The starting design is a 118-residue nanobody against subunit F of the V-type H+-transporting A1A0 ATP synthase from Thermoproteaceae, and it has no well-defined position on that target. Everything said here about structures and binding comes from computational prediction, not measurement.

Target sequence: MSIVLGDKYTVDLFKLMGFNGRSFNNAKELYEYLLKNLHIYNVFFISSNYAKEMRKELDELRMRNPNKVFVEVPSVMENMEREVNYLQLVRQVLGG

Starting nanobody: QVQLQESGGGLVQAGGSLRLSCTTSGFTDGLAIVSWFRQAPGEEREFVGRILTDSGSTRYADSVKGRFTISRDNAKNTFYLQMNSLKTEDTAVYYCAALDDYTLPIYWGQGTQVTVSS

Here is the predicted structure of the unmutated complex.
């Protein structure tokens, strides 16, 4: 079972594509939720804007939880400002 | 001005069929995704299905798979949700939502009520 964790705009877009998601206002709240819910999900998609603030923590989680997958996905606002085709980037990350 | 308008809702008996329409206007760069959601009273909005406009690829929630089909008209400005074998648990307000290729945010319609009676 998978979940998308990130800012509201990124999560809303992924929910539009049919994913489960939960939004947060900051990386700290996301990380606290992630720790409490490690047992529920096997695949965690984390928006890049928050993932970059918790690199060390994510590396530790990957090492301690080899049966779980932690994937960074592009965040909406970071990529909108760079005038990139955000949907192509998301499709590449998700293998679709 | 970007607008989405749902239509085609109504009252239908269980086992029946209904087709909803989502008419799109005001998109200058073209649509990338059109999705359908539904919301029953007191519940969170639930994903129903989506269509990718470039490939026509569709994806559906497990609860509607095999019963609901998303399609697009030849003029490419109206999207349909064909709902077959309707059940009382399909009763909800149905929303369409759309995303442009290069424009954010996500656009939502106002919703259309579907009521399935036993």
């Amino acid at each position: 079972m998978s979940i998308v964790l990130g800012d509201k705009y990124t999560v809303d877009l992924f929910k539009l594509m049919g994913f489960n998601g939960r939004s947060f206002n900051n990386a700290k709240e996301l990380y606290e939720y992630l720790l409490k819910n490690l047992h529920i999900y096997n695949v965690f998609f984390i928006s890049s804007n928050y993932a970059k603030e918790m690199r060390k923590e994510l590396d530790e989680l990957r090492m301690r939880n080899p049966n779980k997958v932690f994937v960074e996905v592009p965040s909406v606002m970071e990529n909108m400002e760079r005038e990139v085709n955000y949907l192509q980037l998301v499709r590449q990350v998700l293998g679709g | 001005q970007v607008q989405l308008q749902e239509s085609g809702g109504g009252l239908v008996q269980a086992g029946g069929s209904l087709r909803l329409s989502c008419t799109t206007s005001g998109f200058t760069d073209g649509l990338a995704i059109v999705s359908w959601f539904r919301q029953a009273p007191g519940e969170e909005r639930e994903f129903v299905g989506r269509i990718l406009t470039d490939s026509g690829s569709t994806r559906y929630a497990d609860s509607v798979k095999g019963r609901f089909t998303i399609s697009r008209d030849n003029a490419k400005n109206t999207f349909y949700l064909q709902m077959n074998s309707l059940k009382t648990e399909d009763t909800a307000v149905y929303y369409c939502a759309a995303l442009d290729d290069y424009t954010l945010p996500i656009y939502w319609g106002q919703g259309t009520q579907v009521t399935v009676s036993s």

Residues are numbered sequentially along each chain, not by an antibody scheme.

Step 1 is D54Y, which trades an acid in CDR2 for an aromatic ring. With the nanobody unplaced, D54 has no assignable partner. In the D54Y variant, predicted recognition of the target is poorer than in the starting design. The placement stays uncertain, so contacts cannot explain the drop.

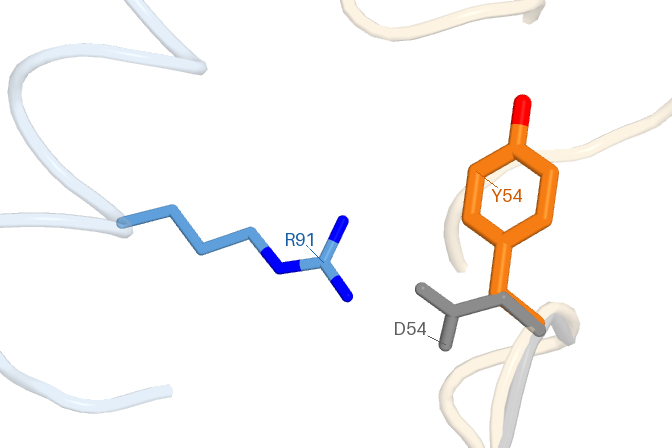
D54Y and target R91, with the old binder laid onto the new pose, the old side chain gray, the new one orange and the target's residues blue. The close-ups each come from a single predicted structure, whose polar contacts are dashed; the description keeps to bonds found in a majority of the models.

Step 2 gives the same aspartate a small, neutral replacement, D54S. Judged against the starting design, it confers diminished predicted binding. Again there is no reliable interface to interpret, and D54 stays.

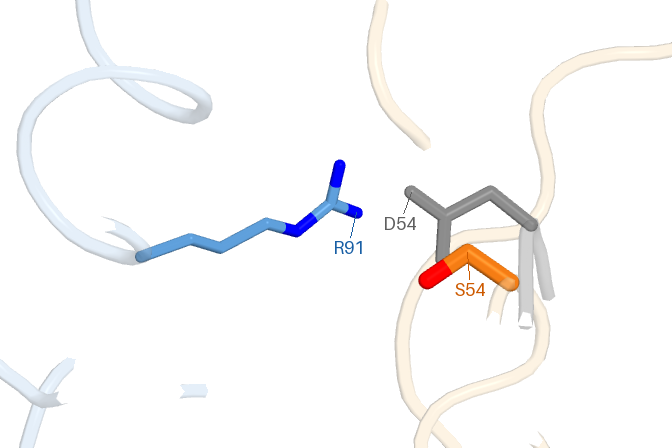
D54S, shown with target R91.

Step 3, S35V/L99V, puts branched valines in CDR1 and CDR3, at positions with no established contacts. If these substitutions are made, the nanobody is expected to bind worse. It still finds no definite position, and neither valine can be blamed alone.

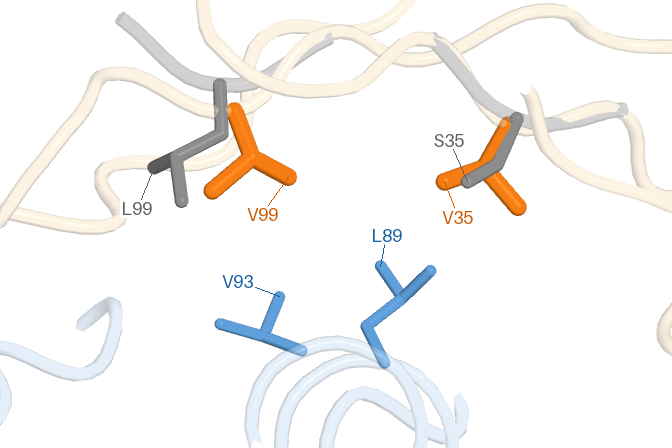
S35V/L99V with target L89 and V93, the old binder laid onto the new pose.

Step 4, R59L/L104Q, removes a charge from CDR2 and makes a CDR3 leucine polar. Neither original residue has a known partner. The computed verdict is destabilizing for binding, with the complex too uncertain to say why.

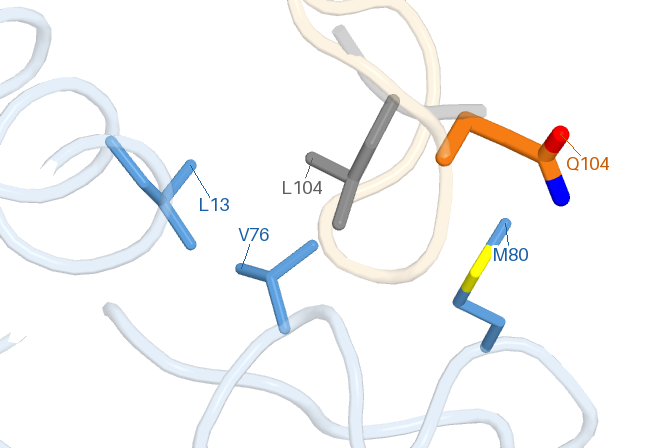
L104Q, shown with target L13, V76 and M80.

Step 5, R59T/A97S, places small hydroxyl side chains in CDR2 and CDR3 of the still unplaced nanobody. Basically, the pair pushes predicted binding downward. No dependable contacts emerge, and the starting design remains the best design so far.

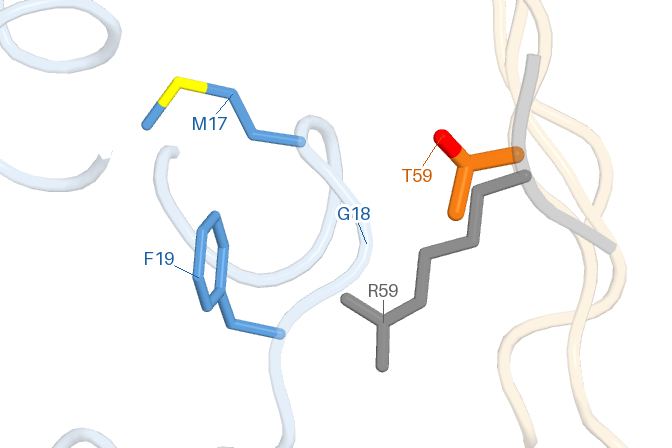
R59T, shown with target M17, G18 and F19.

Step 6 replaces an arginine and a leucine in CDR2, both without assigned contacts, with aromatics. Consider this pair, R50Y/L52W, which improves modelled binding. The nanobody now takes a defined position, with Y50 against target M17 and W52 against target R91. Broad rings plausibly suit these long side chains, though this step alone cannot divide the credit. Both are carried forward.

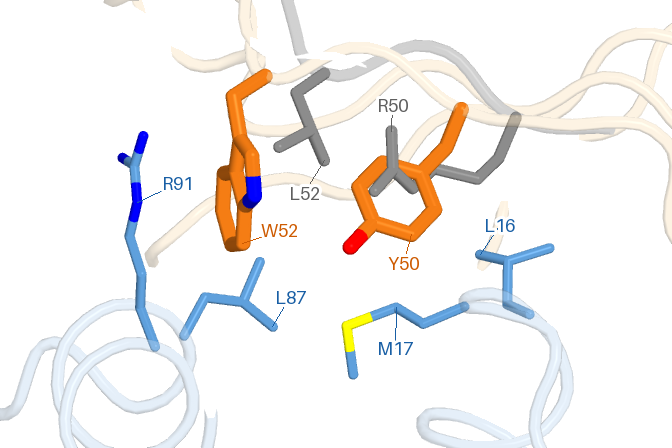
R50Y/L52W, shown with target L16, M17, L87 and R91.

Step 7, Y50R, restores arginine where the tyrosine lies on target M17. In this variant, predicted recognition is improved over the best design so far. R50 also rests on M17, and W52 gains contact with that methionine, while binder D101 loses target N85. The reversion is kept. The design now differs from the start only by L52W, so the tryptophan accounts for the gain to this point.

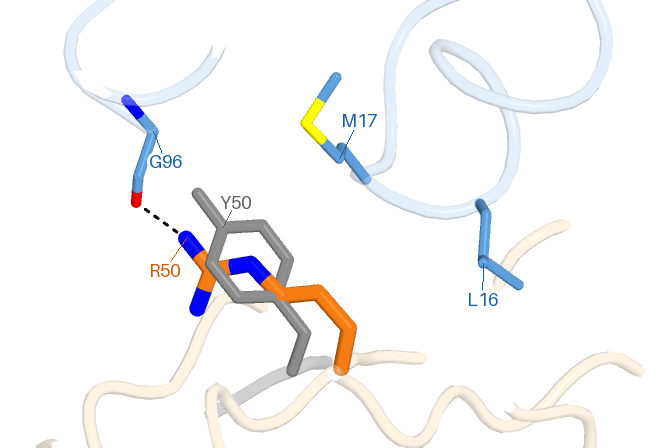
Y50R, shown with target L16, M17 and G96.

Step 8 is L104N/I106F in CDR3, where L104 touches target V76 and I106 sits against target D12 and L16. Judged against the best design so far, it confers greatly diminished predicted binding, and the defined placement is lost. A polar amide may suit valine poorly, or phenylalanine may crowd the helix, but the two effects are not separated.

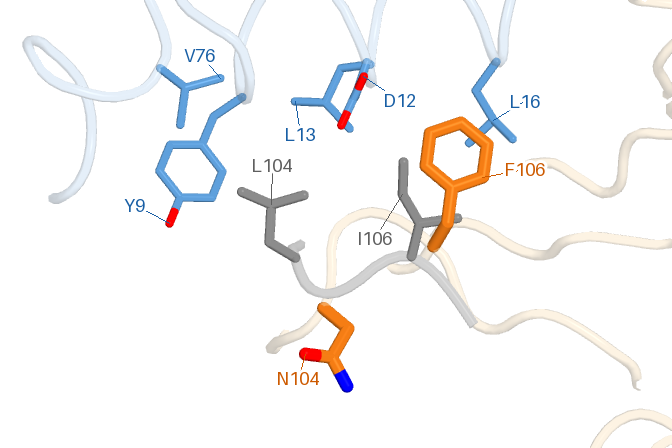
L104N/I106F laid onto the earlier design's pose, with target Y9, D12, L13, L16 and V76.

Step 9 is W52T/D54R. W52 spans target M17 and R91, and D54 forms a salt bridge with that same arginine. If both substitutions are made, the nanobody is expected to bind far worse. It no longer settles anywhere convincingly. Threonine offers much less surface than an indole, and the charge reversal would set one arginine against another, so either could be responsible.

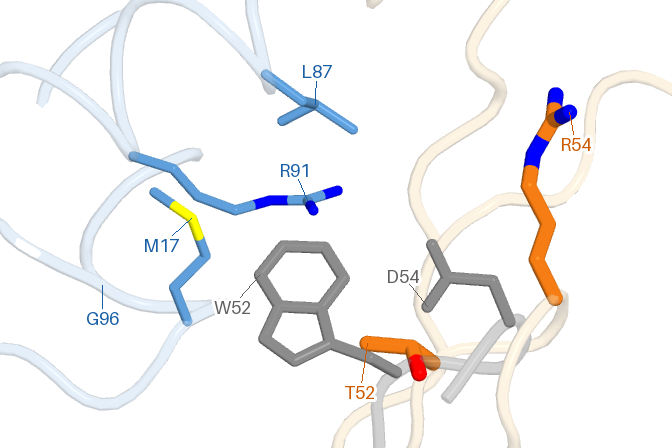
W52T/D54R, shown with target M17, L87, R91 and G96.

Step 10, L99W, enlarges a CDR3 residue nestled among target L13, L16 and L87. The computed verdict is stabilizing for binding. W99 keeps target L13 and L87, gives up L16 and reaches M80 and Y86, while binder D101 comes to rest on L87. The larger ring probably covers this hydrophobic, helical surface more fully. L99W joins the best design so far.

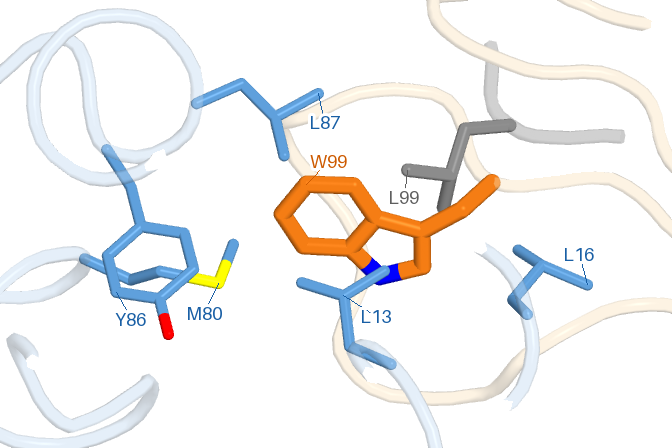
L99W, shown with target L13, L16, M80, Y86 and L87.

Step 11 is D101T/Y102S in CDR3. D101 leans on target L87, whereas Y102 only grazes target M80. Basically, the pair pushes predicted binding almost nowhere. T101 brushes target N79 and M80, S102 brushes M80, and binder L104 picks up target V76. Small gains and losses may cancel, and the pair is not kept.

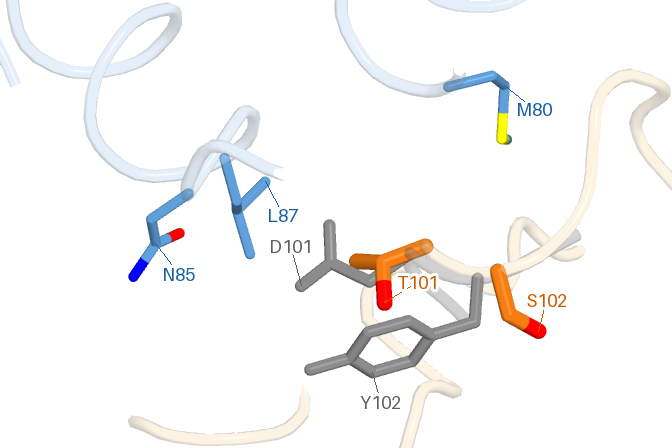
D101T/Y102S, shown with target M80, N85 and L87.

Step 12 changes two CDR3 residues that each just skim target M80. Consider Y102K/T103A, which tends to leave modelled binding alone. The replacements skim M80 too, and binder D101 loses target L87 at no evident cost. This stretch appears peripheral, and the best design so far is unchanged.

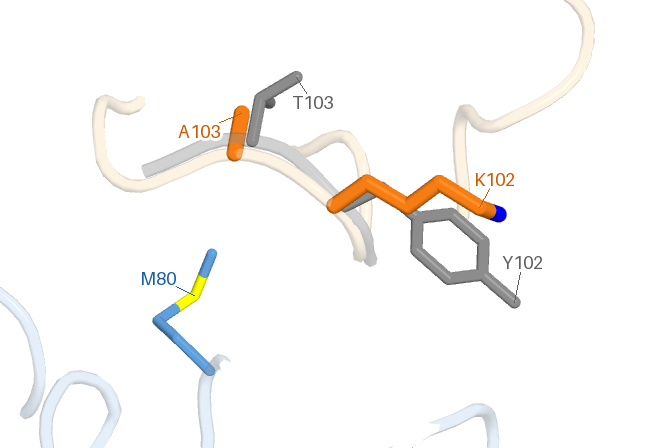
Y102K/T103A, shown with target M80.

Step 13, D54E, adds one methylene to the acid paired with target R91. In the D54E variant, predicted recognition is far poorer than in the best design so far. E54 holds no consistent contact, the nanobody shifts, and its D101 leaves target L87. Since the charge is the same, the salt bridge seems to depend on the reach and geometry of aspartate.

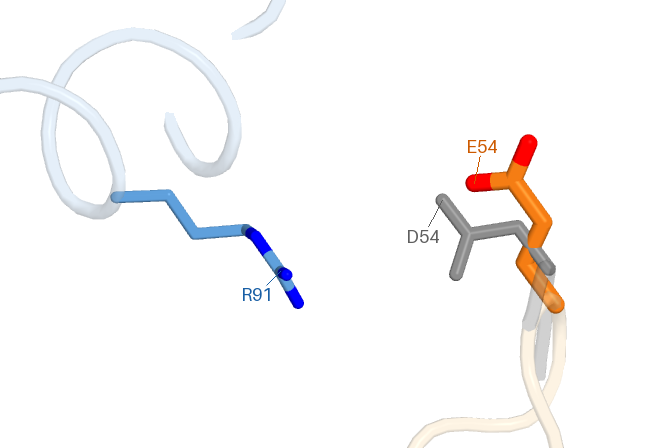
D54E, shown with target R91.

Step 14 is A97E, at the base of CDR3, where alanine lightly touches target L16. Judged against the best design so far, it confers sharply diminished predicted binding, with no reliable placement left. The likely problem is a longer, charged side chain forced into a tight space beside a leucine.

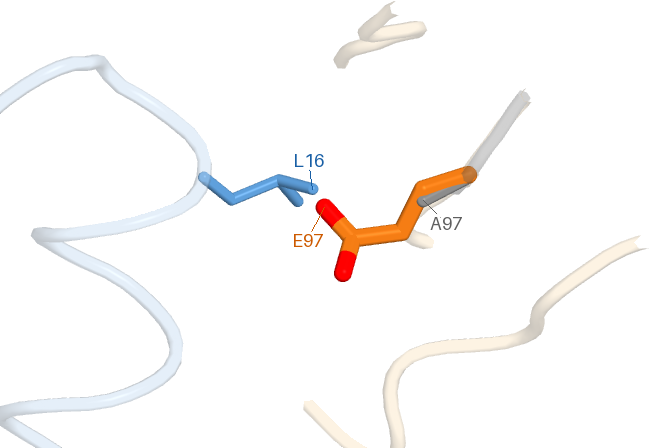
A97E laid onto the earlier design's pose, with target L16.

Step 15 is R50K/W52D. R50 lies on target M17, and W52 now covers target M17, L87 and R91. If this pair is introduced, the nanobody is expected to bind far worse, and its position becomes undefined. Losing the indole is the natural suspect, given what L52W contributes, but the lysine is never tested alone.

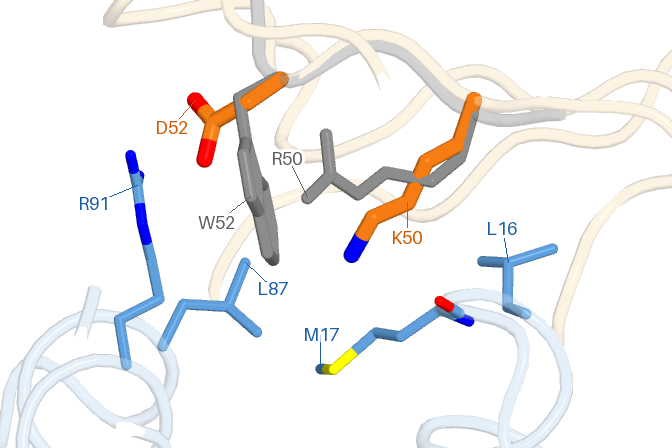
R50K/W52D laid onto the earlier design's pose, with target L16, M17, L87 and R91.

Step 16, I33L, moves the branch point of a CDR1 side chain that contacts target L16 and M17. The computed verdict is roughly neutral for binding. L33 retains L16 but lets go of M17, suggesting some tolerance in hydrophobic shape here. I33 stays.

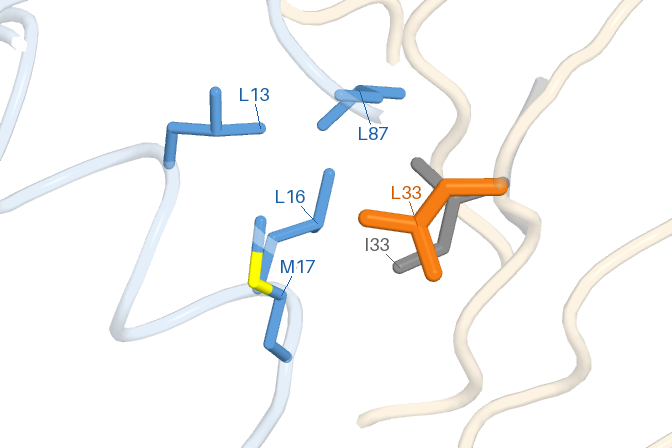
I33L, shown with target L13, L16, M17 and L87.

Step 17 is S35W/R50L. S35 sits against target L16 and hydrogen bonds to its backbone, while R50 contacts target M17. Basically, the pair pushes predicted binding steeply downward, and no trustworthy pose remains. Tryptophan probably cannot fit where serine approaches the backbone so closely, although R50L may contribute.

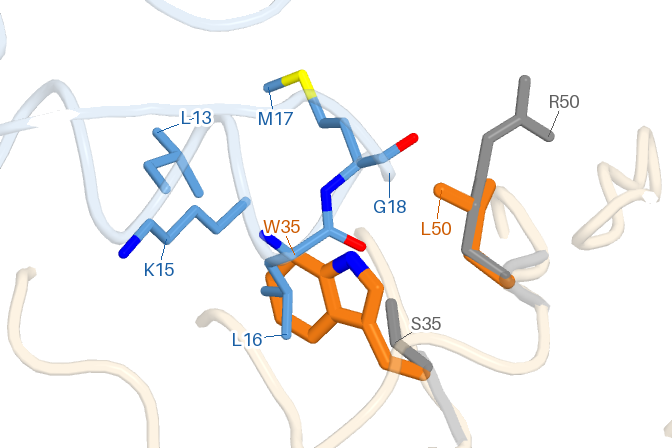
S35W/R50L laid onto the earlier design's pose, with target L13, K15, L16, M17 and G18.

Step 18 revisits D54S, now in a design where D54 pairs with target R91. Consider this substitution, which worsens modelled binding by a wide margin. S54 only grazes R91. Binder W99 loses target Y86 and D101 loses target L87, although L104 gains target M80. A neutral hydroxyl apparently cannot replace the salt bridge, whose loss seems to be felt as far away as CDR3.

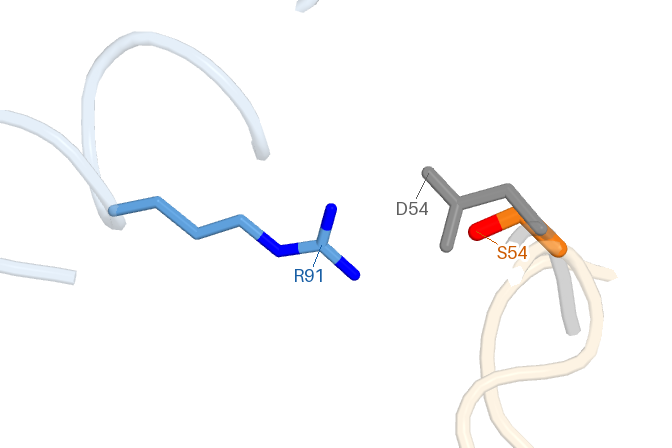
D54S, shown with target R91.

Step 19 is Y102R/P105S in CDR3. Y102 makes glancing contact with target M80, and P105 has no lasting partner. In this variant, predicted recognition is improved over the best design so far, and both substitutions are kept. Neither new residue touches the target consistently, so their own contacts do not explain the gain. Binder I33 adds target L87, and L104 adds target M80 and Y86, perhaps because the loop settles differently. Neither substitution can be credited alone.

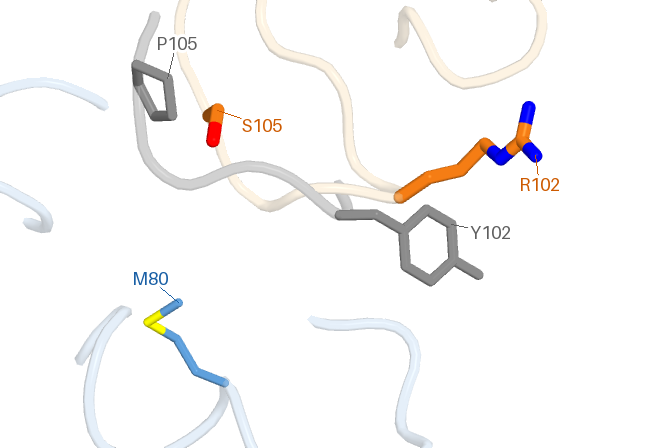
Y102R/P105S, shown with target M80.

The best design overall is L52W/L99W/Y102R/P105S. It is predicted to bind far better than the start, with moderate confidence in the modelled interface.

Final nanobody: QVQLQESGGGLVQAGGSLRLSCTTSGFTDGLAIVSWFRQAPGEEREFVGRIWTDSGSTRYADSVKGRFTISRDNAKNTFYLQMNSLKTEDTAVYYCAAWDDRTLSIYWGQGTQVTVSS

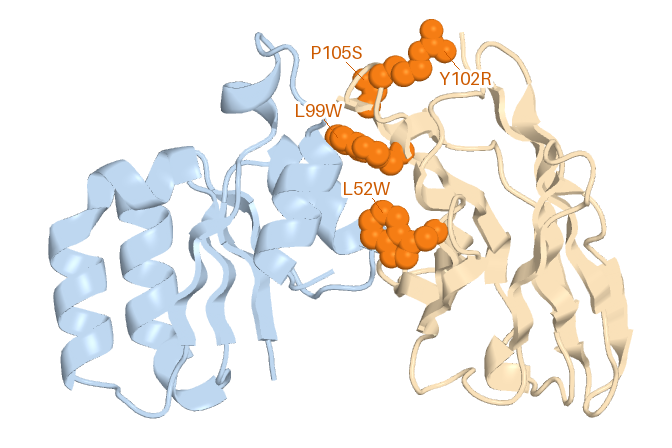
The whole final complex, with the target pale blue, the binder pale orange and the side chains that differ from the start as orange spheres.

The predictions favor a binder that covers the target's hydrophobic helical surface and pairs an acid with its R91. In CDR2, that means tryptophan at 52, over target M17, L87 and R91, and specifically aspartate at 54. Arginine is preferred to tyrosine at 50, against target M17. In CDR3, the favored anchors are nonpolar: W99 on target L13, V76, Y86 and L87, L104 on target V76, M80 and Y86, and I106 on target D12 and L16.

Around target L16, the models favor an aliphatic residue at binder position 33, a small hydrogen-bonding serine at 35 and alanine at 97. The nanobody's framework helps too, with F37 on target L16 and F47 on target M17 and G18. Binder positions 101 to 103 look more forgiving, even though D101 ends up hydrogen bonded to the backbone of target L87.

The clearest things to avoid, on these predictions, are lengthening or neutralizing D54 and putting glutamate at 97. Paired substitutions also argue, less directly, against shrinking W52, adding bulk at 35 or 106, and making 104 polar.